# Editing a minibinder against holo-[acyl-carrier-protein] synthase

Target sequence: MIKGIGVDNVDVRRIARTLQQYGERFEQKIFTPEEIVYCRWSPERTAERYAARFAAKEAFAKAIGTGVRLGFRWREVSVGKEKTGRPILYLSGGMAERYGHLRSHISLSHTDDMAIAMIVLEEEL

Starting binder, 87 residues: QISKKSEKKLKKLEEQLDNLEENDKEQKEIKKSLKRAIKEFKSGKIKKAKKEAEELLEKVEENPEYFDYLLVVLHLLDIIEEEEENQ

In silico complex, binder last:
């Protein structure tokens, strides 16, 4: 049974400006160390990679319905990749305790200017 | 009372803050508190301004709806901490 759906899009140029203006404070508040390593691996793709992950975290917050009231924490919702390049969603801490029993599905897409993330949360038996 | 470098950075921050939406009562209070912290920082009350900015950080940091305010609070803290290091 589907328990939540969230979708979000993010302007890559806004993320680029945010990185330039706020630097490490932005990165360290929103992204896990693993996400930072991945996003920074290719300098020319850093902003688009961050934009996709930011969109995914926003989509997750929408899928659970509310942010702070339901214990949302930016860094407890993390996007990784399998060796095939397929994105996967990792939960930790309170997000894992509350939502880790749900099967999560994530899809990412982007153009040069926009990143889009969609998340479906479903409950299994 | 604060350095010329900090005053220049604050001008940019204040423009950003003035452009933020006040979509609910809490956002209005956050914006008001940020303006107060900036005013205190300009007057040289650096420790007080830092404490208020840190309290605001806790209020906004994990709420996606307040992300733009989070960015302003982080920027203000950077400016304050640089000023502290130079004093």
């Amino acid at each position: 049974m589907i328990k939540g759906i969230g979708v979000d899009n993010v302007d890559v140029r806004r993320i680029a400006r945010t990185l330039q203006q706020y630097g490490e404070r932005f990165e360290q508040k929103i992204f896990t160390p693993e996400e930072i390593v991945y996003c920074r691996w290719s300098p020319e793709r850093t902003a688009e990679r961050y934009a996709a992950r930011f969109a995914a975290k926003e989509a997750f917050a929408k899928a659970i319905g509310t942010g702070v009231r339901l214990g949302f924490r930016w860094r407890e919702v993390s996007v990784g990749k399998e060796k095939t390049g397929r994105p996967i969603l990792y939960l930790s801490g309170g997000m894992a305790e509350r939502y880790g029993h749900l099967r999560s599905h994530i899809s990412l897409s982007h153009t040069d200017d926009m990143a889009i993330a969609m998340i479906v949360l479903e409950e299994e038996l | 009372q604060i350095s010329k470098k900090s005053e220049k950075k604050l001008k940019k921050l204040e423009e950003q803050l003035d452009n933020l939406e006040e979509n609910d009562k809490e956002q209005k209070e956050i914006k008001k508190s940020l303006k107060r912290a900036i005013k205190e920082f300009k007057s040289g009350k650096i420790k007080k301004a830092k404490k208020e900015a840190e309290e605001l950080l806790e209020k906004v940091e994990e709420n996606p709806e307040y992300f733009d305010y989070l960015l302003v609070v982080l920027h203000l803290l950077d400016i304050i901490e640089e000023e502290e290091e130079n004093q």

Every structure and binding change here is a computational prediction, not an observation.

## Design 1

Will editing the binder's leucine 74 to valine let it engage the target more strongly? No, less strongly, by prediction. Leu74, on the fourth helix, rests against target Arg25 and Lys29. Valine may be too short to reach them, though the variant has no reliable pose to check.

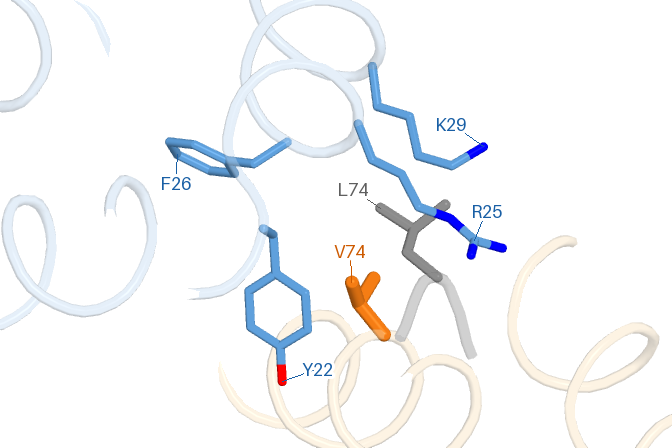
Leucine 74 to valine near target Arg25 and Lys29, with the old side chain gray, the new one orange and target residues blue. These views use one predicted model apiece and draw its polar contacts as dashes; the text counts only contacts that most of the models share.

## Design 2

Do proline 64 to isoleucine and leucine 70 to alanine affect predicted binding? They seem to: it weakens sharply, leaving no convincing pose. Binder Pro64 sits against target Phe72 and Trp74, while binder Leu70 only grazes target Ile30. Proline's compact ring may suit those aromatics, but either edit could be responsible.

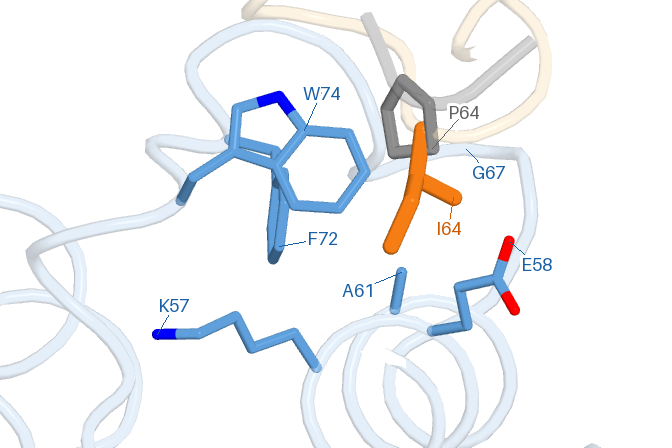
Proline 64 to isoleucine near target Phe72 and Trp74.

## Design 3

Do proline 64 to arginine and aspartate 78 to asparagine compromise predicted recognition? Yes, they do. Arginine keeps proline's aromatic neighbors and adds a salt bridge to target Glu58. Asparagine trades a salt bridge with target Arg25 for a hydrogen bond to target Tyr22's backbone. However, the binder's loop residues Glu61 and Glu62 lose their hydrogen bonds to target Trp74, which may outweigh the gains.

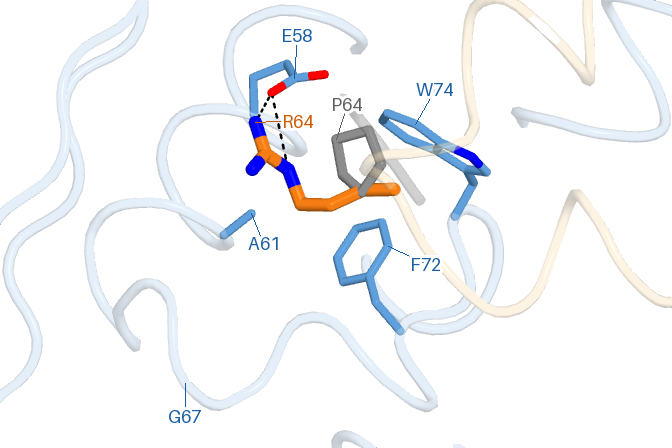
Proline 64 to arginine near target Glu58, Phe72 and Trp74.

## Design 4

True or false: proline 64 to leucine with phenylalanine 67 to histidine weakens predicted binding. True, and greatly; no dependable pose emerges. Binder Phe67, on the fourth helix, lies against target Phe26, Ile30 and Phe54. Polar histidine probably suits that oily patch poorly, although losing proline may also matter.

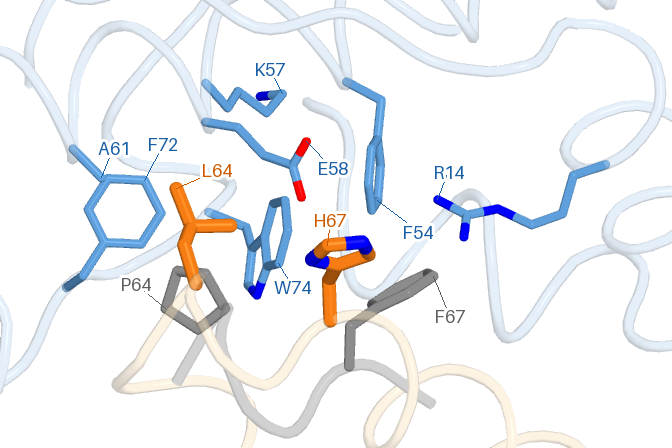
Phenylalanine 67 to histidine and proline 64 to leucine near target Phe54, Phe72 and Trp74.

## Design 5

Suppose we could order proline 64 to isoleucine with phenylalanine 67 to tyrosine: should we expect better or worse binding than the working design's? Far worse, again without a trustworthy pose. Tyrosine's hydroxyl may be unwelcome in the same hydrophobic patch, but we cannot separate that from the proline edit.

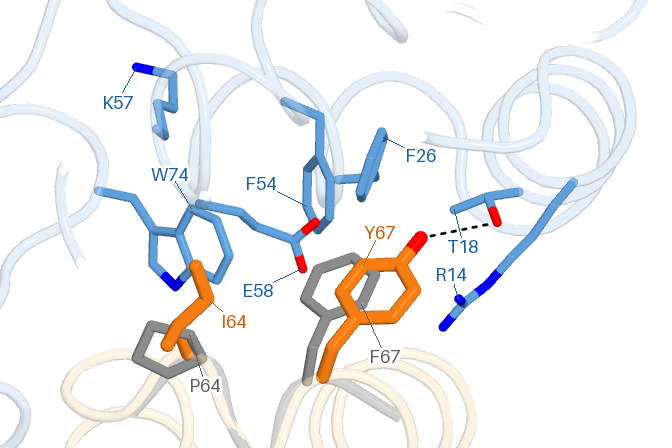
Phenylalanine 67 to tyrosine and proline 64 to isoleucine near target Phe26, Phe54 and Trp74.

## Design 6

Will glutamate 26 to tyrosine and histidine 75 to phenylalanine strengthen engagement in the model? Yes, and this becomes the working design. Binder Glu26, on the second helix, has no steady partner, whereas tyrosine reaches target Val68. Phenylalanine keeps histidine's contact with target Tyr22 using a less polar ring. Either could help by burying more hydrophobic surface.

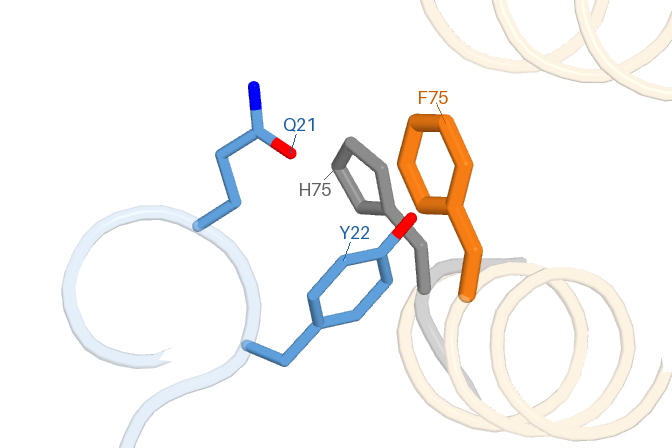
Histidine 75 to phenylalanine beside target Gln21 and Tyr22.

## Design 7

Tell me whether glutamate 62 to proline and glutamate 81 to asparagine affect computed binding. Apparently so: it falls steeply, and the pose becomes uncertain. Binder Glu62 makes a backbone hydrogen bond with target Phe72, and binder Glu81 a salt bridge with target Arg25. Proline lacks a backbone NH and asparagine lacks charge, so both links may be at risk.

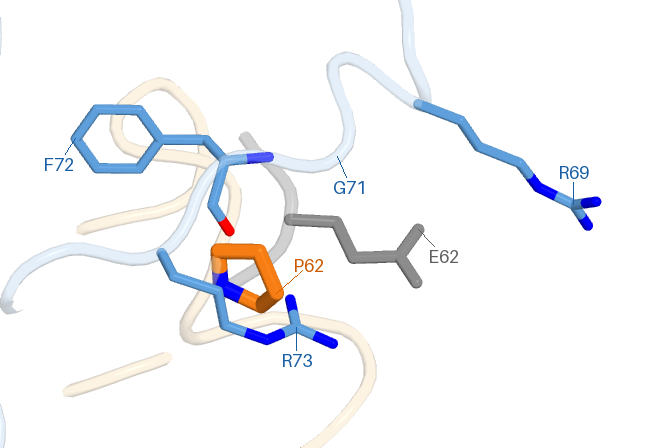
Glutamate 62 to proline, overlaid on the earlier pose near target Phe72 and Arg73.

## Design 8

Do leucine 71 to tyrosine and aspartate 78 to tyrosine compromise recognition? Yes, severely, according to the model, which cannot place the binder reliably. Binder Leu71 nestles against target Thr18 and Tyr22, and binder Asp78 now just brushes target Arg25. Two large rings may crowd this face of the helix.

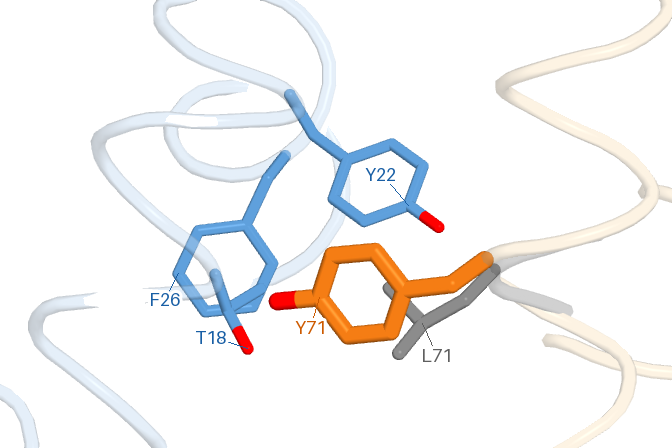
Leucine 71 to tyrosine, overlaid on the earlier pose near target Thr18, Tyr22 and Phe26.

## Design 9

True or false: glutamate 58 to aspartate, leucine 74 to isoleucine and aspartate 78 to asparagine make a weaker binder. False, it is predicted to be stronger, and we carry all three forward. Binder Ile74 touches target Tyr22, Arg25 and Phe26, where leucine touched only Arg25. Binder Asn78 hydrogen-bonds to target Tyr22's backbone. Binder Asp58 gives up a salt bridge with target Arg73, while binder Glu62 takes over Glu61's bridge to target Lys29.

Isoleucine branches like the earlier valine but keeps leucine's size, which may explain its broader packing. Still, no edit earns the credit alone.

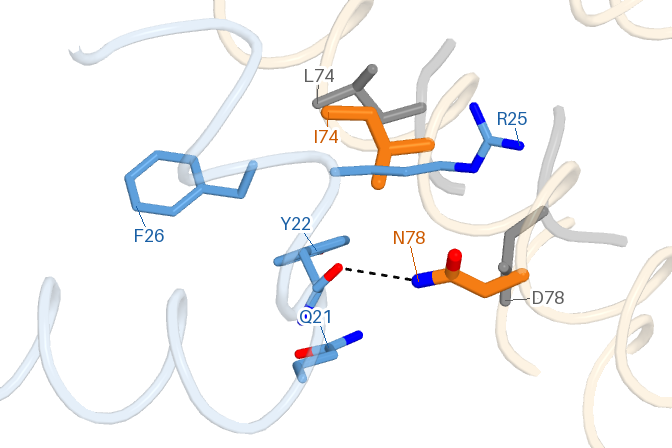
Leucine 74 to isoleucine and aspartate 78 to asparagine near target Tyr22, Arg25 and Phe26.

## Design 10

Would a variant with aspartate 68 to glutamate and asparagine 78 to tyrosine be worth ordering? Predicted binding says no: it drops a long way, with no settled pose. Binder Asp68 pairs with target Arg14, and glutamate keeps that charge at greater length. Tyrosine may be too bulky for Asn78's hydrogen bond to the target backbone, though either edit could contribute.

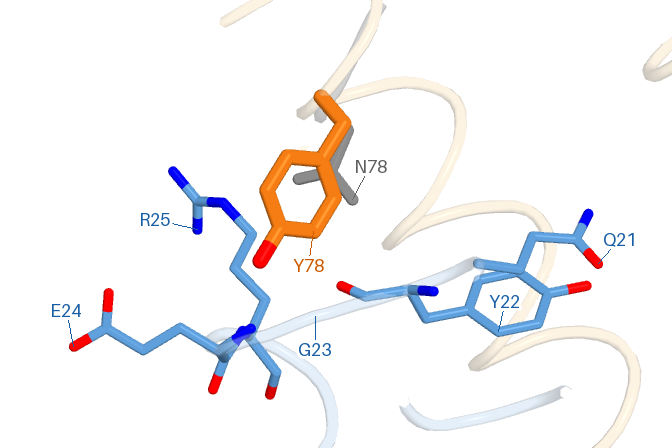
Asparagine 78 to tyrosine, overlaid on the earlier pose near target Tyr22 and Arg25.

## Design 11

Will glutamate 54 to glutamine and leucine 70 to glutamine let the binder hold on more strongly? No, much less strongly in the model, and its placement is unclear. Binder Glu54 only skims target Arg25, while binder Leu70 now leans on target Lys29. A polar amide may be a poor partner for lysine's hydrocarbon stem, and the lost negative charge could count too.

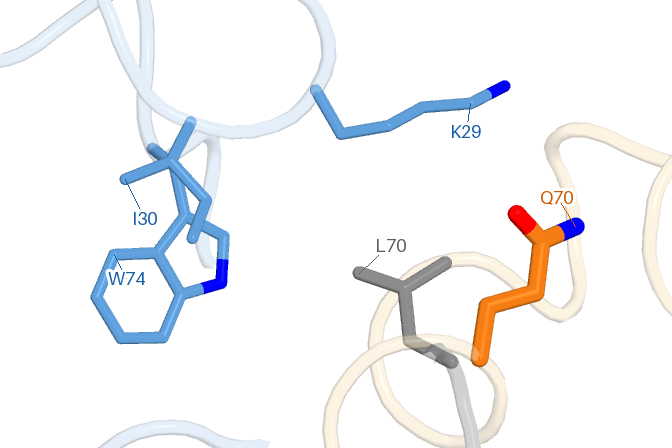
Leucine 70 to glutamine near target Lys29, Ile30 and Trp74.

## Design 12

Does leucine 70 to isoleucine affect predicted binding? It seems to: binding improves, giving a new working design. Isoleucine rests on target Lys29 just as leucine does, so that contact alone explains little. Elsewhere, binder Glu54 gains a salt bridge to target Arg25, and binder Asp58 and Glu62 gain backbone hydrogen bonds to target Arg73 and Trp74, respectively. The new shape perhaps seats these neighbors better.

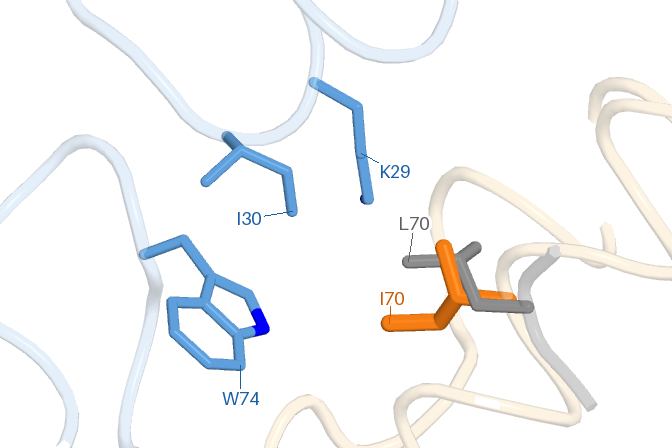
Leucine 70 to isoleucine near target Lys29, Ile30 and Trp74.

## Design 13

Do aspartate 58 to tryptophan, phenylalanine 75 to serine and leucine 77 to tryptophan compromise predicted recognition? Yes, heavily, and no credible pose remains. The original residues meet target Arg73, Tyr22 and Arg25, respectively. Serine removes a packing ring, and the tryptophans may be too large for their sites.

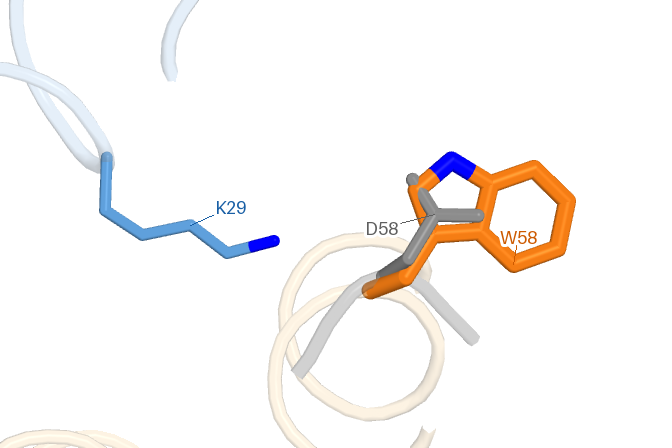
Aspartate 58 to tryptophan, overlaid on the earlier pose near target Lys29.

## Design 14

True or false: proline 64 to tyrosine, asparagine 78 to tyrosine and glutamate 81 to tryptophan weaken computed binding. True, by a wide margin, with the pose unresolved. Binder Pro64 is now surrounded by target Glu58, Ala61, Phe72 and Trp74, probably leaving little room. The other edits replace the side chains that bond to target Tyr22 and Arg25.

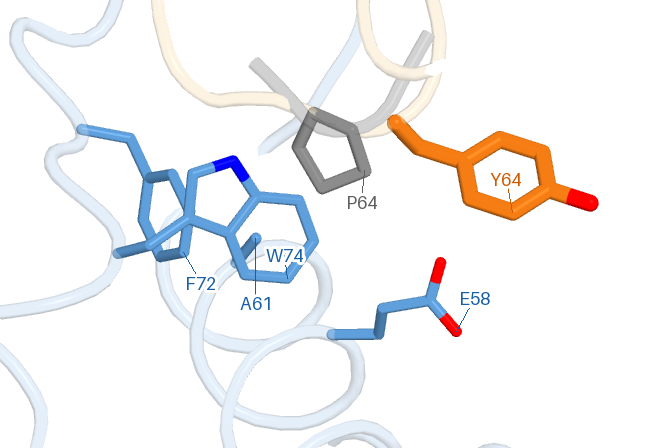
Proline 64 to tyrosine, overlaid on the earlier pose near target Glu58, Ala61, Phe72 and Trp74.

## Design 15

Before ordering glutamate 62 to glutamine, should we expect it to bind better or worse than the working design? Much worse, the model predicts. Binder Glu62 forms salt bridges with target Lys29 and Arg73, hydrogen-bonds to target Trp74 and touches target Phe72. Glutamine keeps only a contact with Arg73, and binder Glu54, Leu57 and Ile70 lose interactions too. Since the two side chains are nearly the same size, charge is the likely explanation.

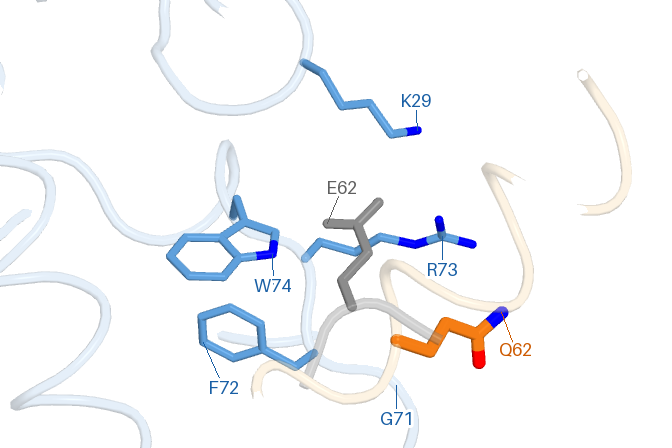
Glutamate 62 to glutamine near target Lys29, Arg73 and Trp74.

## Design 16

Will glutamate 62 to glutamine, phenylalanine 75 to leucine and leucine 77 to glutamate strengthen engagement? No, it is predicted to be far weaker. Binder Leu75 still touches target Tyr22, and binder Glu77 adds a salt bridge to target Arg25. But binder Gln62 again lacks both of glutamate's bridges, and a charge placed elsewhere apparently cannot compensate.

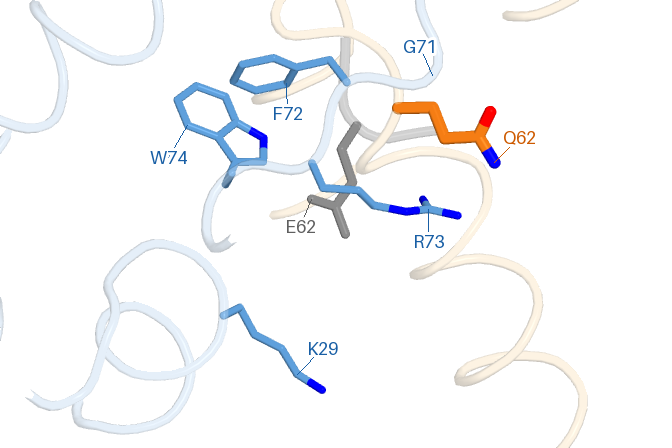
Glutamate 62 to glutamine near target Lys29, Phe72 and Arg73.

## Design 17

Tell me whether glutamate 62 to glutamine, leucine 76 to phenylalanine and glutamate 81 to aspartate affect predicted binding. They seem to: it weakens. Binder Gln62 touches only target Arg73, binder Asp81 preserves the bridge to target Arg25, and position 76 has no steady partner before or after. The contacts do not clearly explain why the loss is smaller than with glutamine alone.

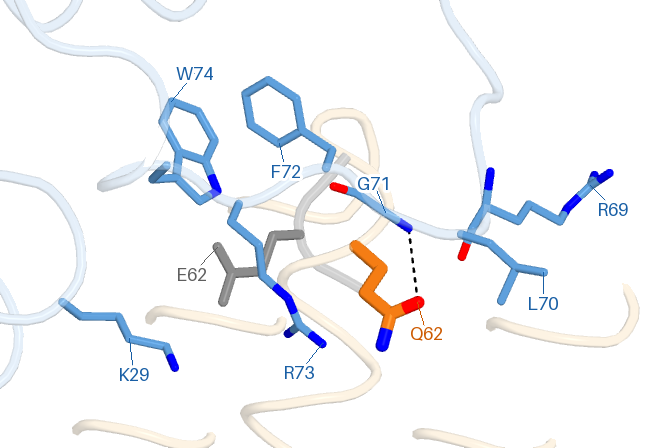
Glutamate 62 to glutamine near target Lys29, Phe72, Arg73 and Trp74.

## What the predictions favor

Design 12 is the best overall, with a confidently modelled interface and far better predicted binding than the start. It carries Tyr26, Asp58, Ile70, Ile74, Phe75 and Asn78.

Final sequence: QISKKSEKKLKKLEEQLDNLEENDKYQKEIKKSLKRAIKEFKSGKIKKAKKEAEELLDKVEENPEYFDYILVVIFLLNIIEEEEENQ

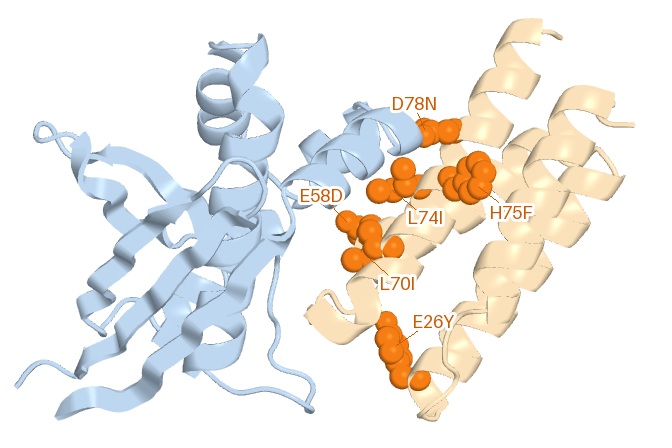
The final complex, with the target pale blue, the binder pale orange and side chains that differ from the start as orange spheres.

The predictions favor a hydrophobic face on the binder's fourth helix. Compact Pro64 meets target Phe72 and Trp74, Phe67 covers target Phe26, Ile30 and Phe54, and Ile70 rests on target Lys29. Binder Leu71, Ile74 and Phe75 gather around target Tyr22.

Around that face, they favor negative charge: binder Glu62 between target Lys29 and Arg73, and binder Glu54 and Glu81 beside target Arg25. Binder Asn78 supplies a small amide for target Tyr22's backbone.

They argue most directly against neutralizing binder position 62 or shortening position 74 to valine. Replacing Pro64, putting polar groups at 67 or 70, and adding large rings at 71 or 78 also look unfavorable, though those edits are only tested in combination.